# Fitting a nanobody to PTS sugar transporter subunit IIA

A glutamate projects from a helix of PTS sugar transporter subunit IIA, from Acidobacteriota, and hydrogen-bonds to the backbone of the starting nanobody's CDR2 loop. Beside it lies a hydrophobic patch with a largely acidic rim. All structures and outcomes here are computed predictions, not binding measurements.

Target sequence: MNGNGLETRLSRILDAECVRLGFRAATPDDAVERLLGPVLIREGFPPEAAASALEAIRNRERAGSTIVGNVALPHARVAGLKRIVASIGLNAEGVFESGPLATRVVLTFASPERATVEHLRFLAQVAQIFRADDVVPALLAAAGSGPGEVLEVLRARERA

Starting nanobody: QVQLVESGGGLVQAGGSLRLSCTASGYTSSIVFTAWYRQAPGKERELVAAIFPFGGTYYADSVKGRFTISRDNTKNTVSLQMDSLKPEDTAVYYCNAGVARGGRFRFSEFWGQGTQVTVSS

Structure prediction before any mutation:
Amino acid sequence: MNGNGLETRLSRILDAECVRLGFRAATPDDAVERLLGPVLIREGFPPEAAASALEAIRNRERAGSTIVGNVALPHARVAGLKRIVASIGLNAEGVFESGPLATRVVLTFASPERATVEHLRFLAQVAQIFRADDVVPALLAAAGSGPGEVLEVLRARERA
Amino acid sequence: QVQLVESGGGLVQAGGSLRLSCTASGYTSSIVFTAWYRQAPGKERELVAAIFPFGGTYYADSVKGRFTISRDNTKNTVSLQMDSLKPEDTAVYYCNAGVARGGRFRFSEFWGQGTQVTVSS
Repeated sequence: MNGNGLETRLSRILDAECVRLGFRAATPDDAVERLLGPVLIREGFPPEAAASALEAIRNRERAGSTIVGNVALPHARVAGLKRIVASIGLNAEGVFESGPLATRVVLTFASPERATVEHLRFLAQVAQIFRADDVVPALLAAAGSGPGEVLEVLRARERA
Repeated sequence: QVQLVESGGGLVQAGGSLRLSCTASGYTSSIVFTAWYRQAPGKERELVAAIFPFGGTYYADSVKGRFTISRDNTKNTVSLQMDSLKPEDTAVYYCNAGVARGGRFRFSEFWGQGTQVTVSS
């Protein structure tokens, strides 16, 4: 668990089950739980370890929320992970019922605890992708065709 | 400090439905997850479904699309609706819950005694 060989490409880390279309949550904390809790269990975390990992993300977010453009990026390094895991929620009408109402995309992720370089590299890649003014509109348009099309938009933006 | 009581098990024909309930009593305000496990004869216990306080849910691949976990906070009850039941779903089903204890990363786990589900062809 030294980070060597960890996958850091967003389109390779996300799969179709981790792309939630028409997603709404009351708050960013609700979104993190709903988007990433199931993924953590699928990665082999028992429910108690998943609950602890979700709390670690909330703690990191209290130190300062990460937002790029209109995308919320709740994230942390967490114990017990063997790879970076991520989940994305999209809604043209906004993903939050309260809080930052302009936000239409939430991408939440967690990285292995000791993979600091890989974590920062992944965060930088995500920030680079979402800095472009047209990426969120492209993702929302692709959402009409399904999770696979959303993933293809992300893949194209990784190479550009 | 938390007691979990399962109910709703029984005998049902394949294709039928059952609804299991897990009612929590005692120190329930700090529950941070509730899960259903099952154990068939000769097999290891497996996680079937889980629900978190804000509604995040997990389902094992073998039950996706057929089972639905839900929570009623007014009754401190978590339910597992089981539709399109198959003989392979035959097992003792256990409710499991985690309860926070003072610290945000400290909790205790509690288990019910289990309820039998039998699916006949």

Numbering is sequential along each chain and follows no antibody scheme. Every mutation is in the nanobody, and each variant is built on and compared with the incumbent, the best design so far.

## The loop tips

The first variant is V32I+F54V. In CDR1, V32 grazes target A51, while F54 in CDR2 rests against target D30 and E33 and bonds through its backbone to E33, the projecting glutamate. This variant is expected to be a far weaker binder. The model cannot place it reliably. Valine branches close to the backbone and may distort CDR2, but the two mutations cannot be judged separately.

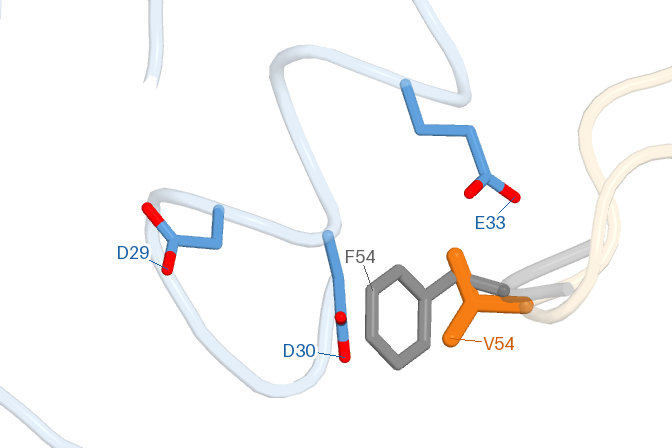
F54V is shown with the old side chain in gray, the new one in orange, and target D29, D30 and E33 in blue. Only one of the repeated predictions is pictured each time, with dashes for its possible hydrogen bonds; the text goes by what most predictions agree on, which may be fewer bonds.

R104P replaces a CDR3 arginine that forms a salt bridge with target E55 and a hydrogen bond with N59, close to the like charge of target R62. The result is inferior by the score. Proline makes no lasting contact, and its rigid ring may suit this version of the loop poorly.

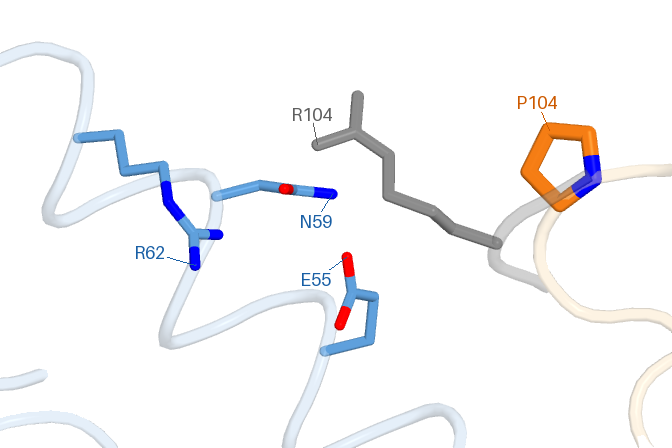
R104P appears with target E55, N59 and R62.

R104K+E109D changes the same arginine and shortens a CDR3 glutamate lying against target E48. By the model, binding is about as likely as before, and the starting design stays. K104 has no steady partner, and D109 remains near the negative charge of target E48. The arginine's salt bridge therefore seems dispensable.

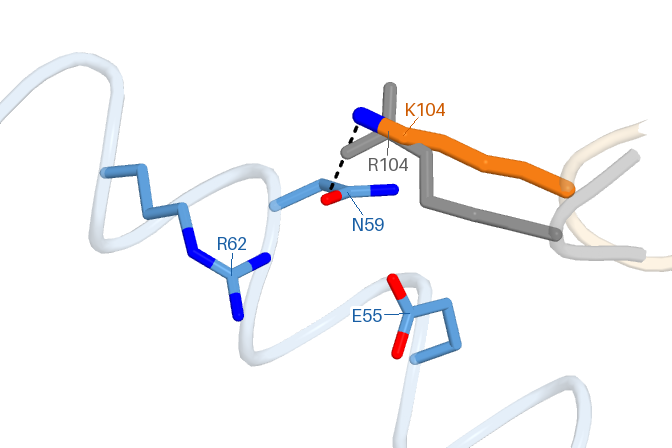
R104K is seen with target E55, N59 and R62.

## The CDR2 turn and its surroundings

In P53T+G55A, the proline being replaced only brushes target E33, whereas the glycine's backbone hydrogen-bonds to it. The model finds this variant much less likely to bind and settles on no clear binding mode. Proline restricts a backbone and glycine permits unusual angles, so losing either could reshape the turn.

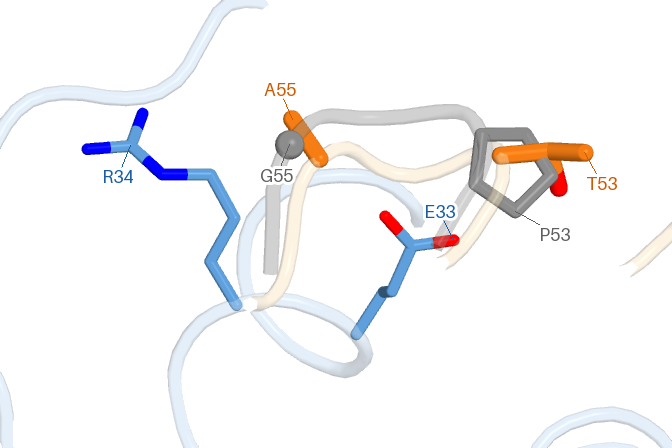
P53T+G55A is laid onto the incumbent's pose beside target E33 and R34.

G56R gives a long, charged side chain to the next glycine, whose backbone also bonds to target E33. By the score it is far inferior, and no dependable complex emerges. Arginine may be too bulky here and could be repelled by target R34.

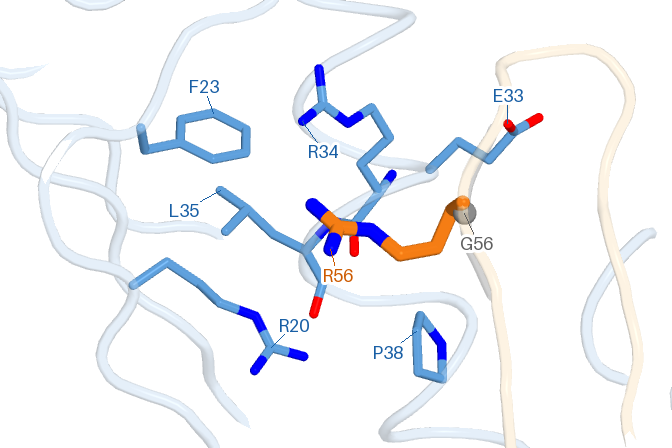
G56R is superimposed on the incumbent's pose near target E33, R34 and P38.

A35T+E109A alters a CDR1 alanine just within reach of target P47, along with the glutamate next to target E48. A much weaker binder is expected. Without a trustworthy pose, contacts cannot explain the result, though threonine might crowd its neighbors in the nanobody.

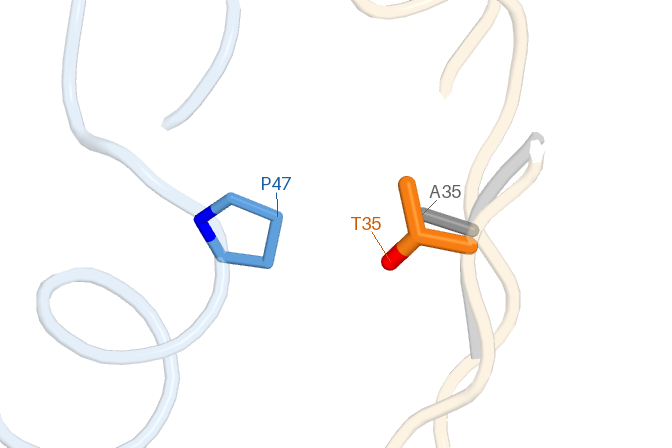
A35T is shown with target P47.

G56A adds a single methyl group to a glycine that meets target E33 through its backbone. The variant is far superior by the score and becomes the incumbent. A56 keeps the hydrogen bond and nestles against target E33, R34 and P38. Elsewhere, nanobody F54 gains a backbone hydrogen bond to target R34, and framework K64 loses a salt bridge to target E17. The methyl probably fills a small gap against the helix, and it may also steady the loop, since alanine is less flexible than glycine.

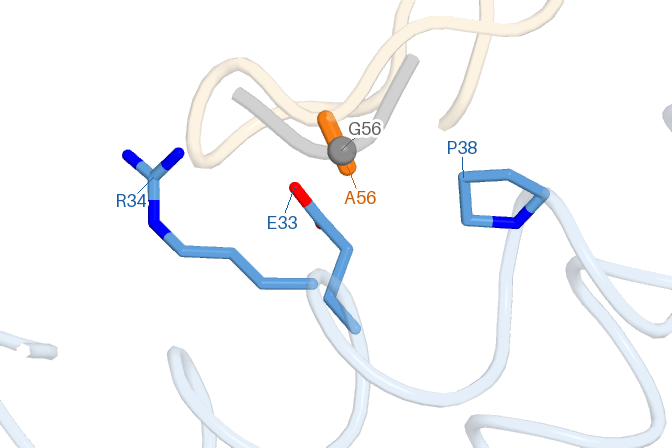
G56A is drawn beside target E33, R34 and P38.

## The hydrophobic patch and its rim

F52L+F107A removes two aromatic rings. F52 in CDR2 spans target E33, G37, I41, A50, A51 and L54, while F107 in CDR3 now lies on target A51 and S52. Binding is much less likely, by the model. L52 reaches only target E33, G37 and I41, and A107 touches target E48. Nanobody P53 and F54 pick up contacts, but the F54 bond to target R34 and the A56 contact with target P38 disappear. Leucine seems too small to bridge the helices as phenylalanine does, although F107A may share the blame.

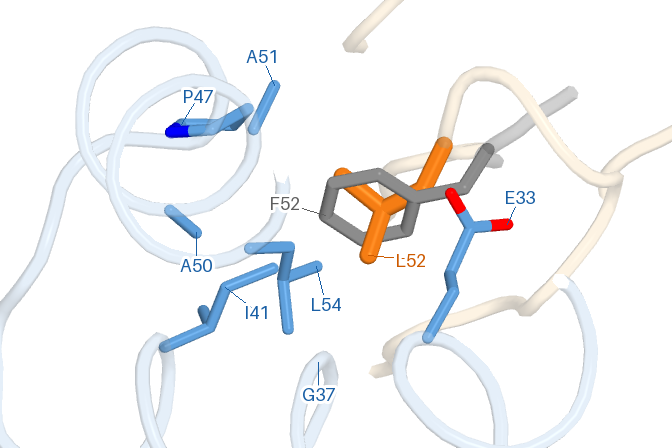
F52L appears among target residues including I41, A50, A51 and L54.

F54L+E109Y exchanges the ring lying on target D29, D30 and E33, and the glutamate beside target E48. Expected binding is essentially unchanged, so the incumbent stands. L54 keeps those neighbors but loses the bond to target R34, and Y109 leans on target E48 without a charge clash. Position 54 apparently does not need an aromatic ring.

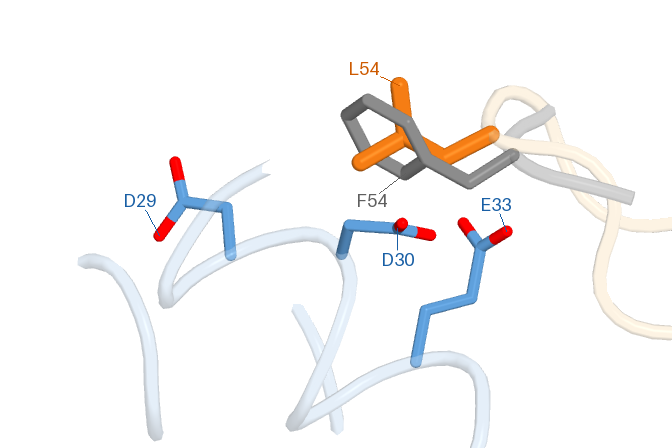
F54L is shown with target D29, D30 and E33.

F52Q+F54Y puts an amide in place of the ring covering the hydrophobic patch and adds a hydroxyl to the ring near target D30. The pair is greatly inferior by the score, and its placement on the target is uncertain. Burying polar glutamine against target I41 and L54 is a plausible cause, though neither mutation is tested alone.

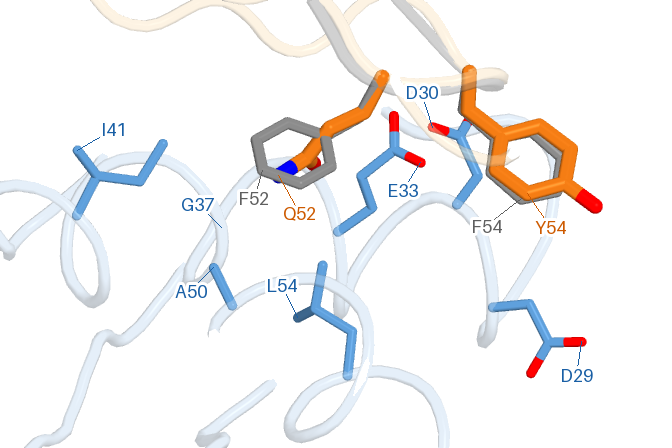
F52Q+F54Y is overlaid on the incumbent's pose near target D30, E33, I41 and L54.

F54A+F107R trims the ring beside target D29, D30 and E33 and brings a positive charge to the position touching target A51 and S52. Expected to be a stronger binder, this variant takes over as incumbent. A54 still touches target D30 and bonds to E33, while R107 lies along target E48 and hydrogen-bonds to S52. Nanobody F52 and A56 lose contact with target G37 and R34, respectively. The acidic rim may welcome arginine, or may have little use for a large nonpolar ring at position 54.

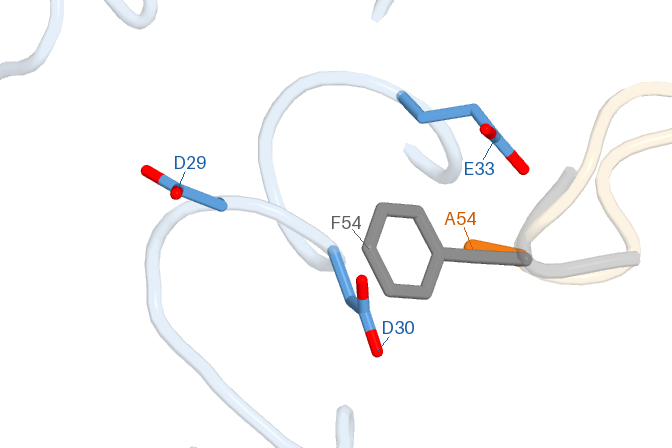
F54A is seen next to target D29, D30 and E33.

R104P+R107I replaces two CDR3 arginines. R104 by now has no steady partner, while R107 engages target E48 and S52. The model rates the variant more likely to bind, and both mutations are carried forward. P104 makes no lasting contact either, and I107 sits against target E48 and A51. Because R104P alone was unfavorable earlier, nonpolar packing by isoleucine is the likelier source of the gain, although proline may act differently in the altered loop.

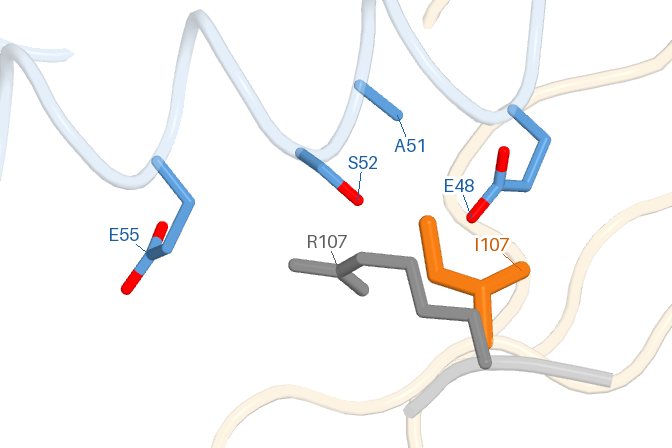
R107I appears with target E48, A51, S52 and E55.

## Along CDR2

P53V removes the proline that skims target E33. A weaker binder is expected. V53 adds a backbone hydrogen bond to that glutamate, and nanobody F33 gains contact with target A51, so the contacts do not explain the decline. Proline's value may lie in holding the turn in shape.

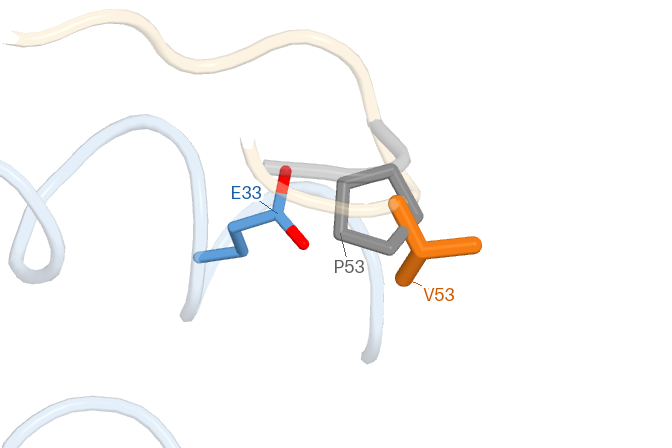
P53V is shown beside target E33.

A56Y+Y58I enlarges the alanine against target E33 and P38 and replaces a tyrosine resting on target I41 and R42. By the score, this is inferior to the incumbent. Y56 keeps the backbone bond and extends to target G37 and I41, while I58 retains only I41. Nanobody F52 trades target I41 for P47, and nanobody F33 and A50 gain contacts. The new tyrosine may be displacing F52, though shortening residue 58 could also matter.

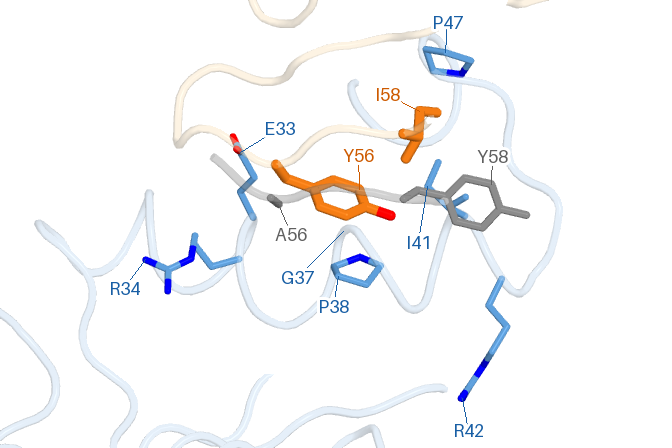
A56Y+Y58I is drawn with target residues including E33, P38, I41 and R42.

Y58F takes only the hydroxyl from the tyrosine on target I41 and R42. The variant is about as likely to bind, by the model, and is not adopted. F58 keeps target I41 and loses R42, suggesting that the hydroxyl and the arginine contact contribute little.

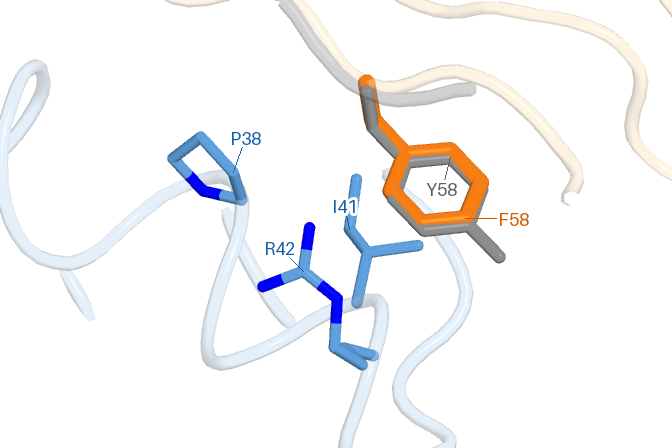
Y58F appears near target P38, I41 and R42.

## The edges of the interface

E109S removes the negative charge lying against target E48. The score is about level, and the incumbent remains. Serine has no stable contact, so relief from repulsion may offset lost packing, or both may be minor.

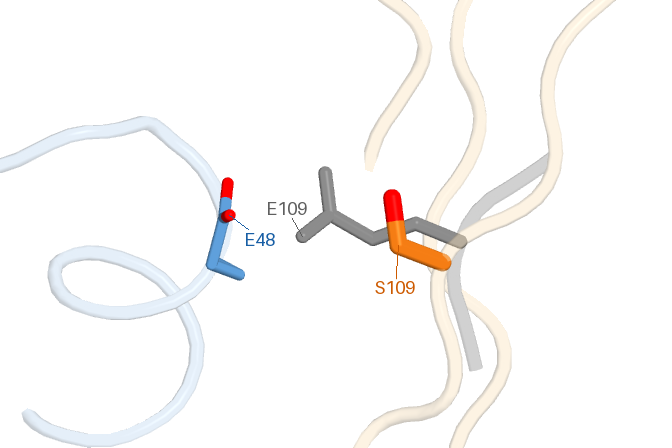
E109S is shown with target E48.

T57I+F105I changes a CDR2 threonine that grazes target P38 and a CDR3 ring resting on target S52 and E55. The variant is expected to bind about as well and is not kept. I57 still scarcely reaches target P38, and I105 only brushes target S52, E55 and N59. Close packing at these positions appears unnecessary.

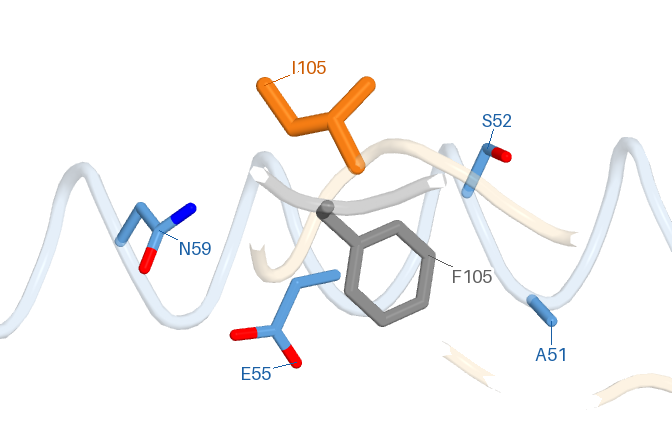
F105I is seen with target A51, S52, E55 and N59.

## The whole interface

The best design carries F54A+G56A+R104P+F107I. It has a confidently modelled interface and is expected to be a far stronger binder than the starting nanobody.

Final sequence: QVQLVESGGGLVQAGGSLRLSCTASGYTSSIVFTAWYRQAPGKERELVAAIFPAGATYYADSVKGRFTISRDNTKNTVSLQMDSLKPEDTAVYYCNAGVARGGPFRISEFWGQGTQVTVSS

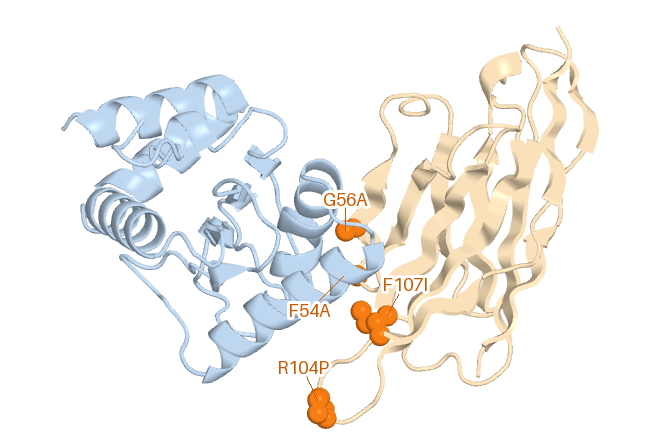
The final complex is shown with the target in pale blue, the nanobody in pale orange, and side chains that differ from the start as orange spheres.

The predictions favor a CDR2 turn that presents the backbone of residues 54 to 56 to target E33, with P53 and G55 retained. Alanine at 56 gives the clearest single gain, and alanine suffices at 54. Around this turn, the favored nanobody lays F52 across target I41, A50, A51 and L54, an aromatic residue 58 on target I41, and I107 against target E48 and A51. Nanobody F33 and L47, never varied, cover target P47. Positions 57, 105 and 109 seem more tolerant, and a salt bridge from 104 appears optional.

The model disfavors arginine at 56 and valine at 53. Paired mutations also warn, less conclusively, against a smaller or polar residue at 52, valine at 54, tyrosine at 56, and added bulk at 32 or 35.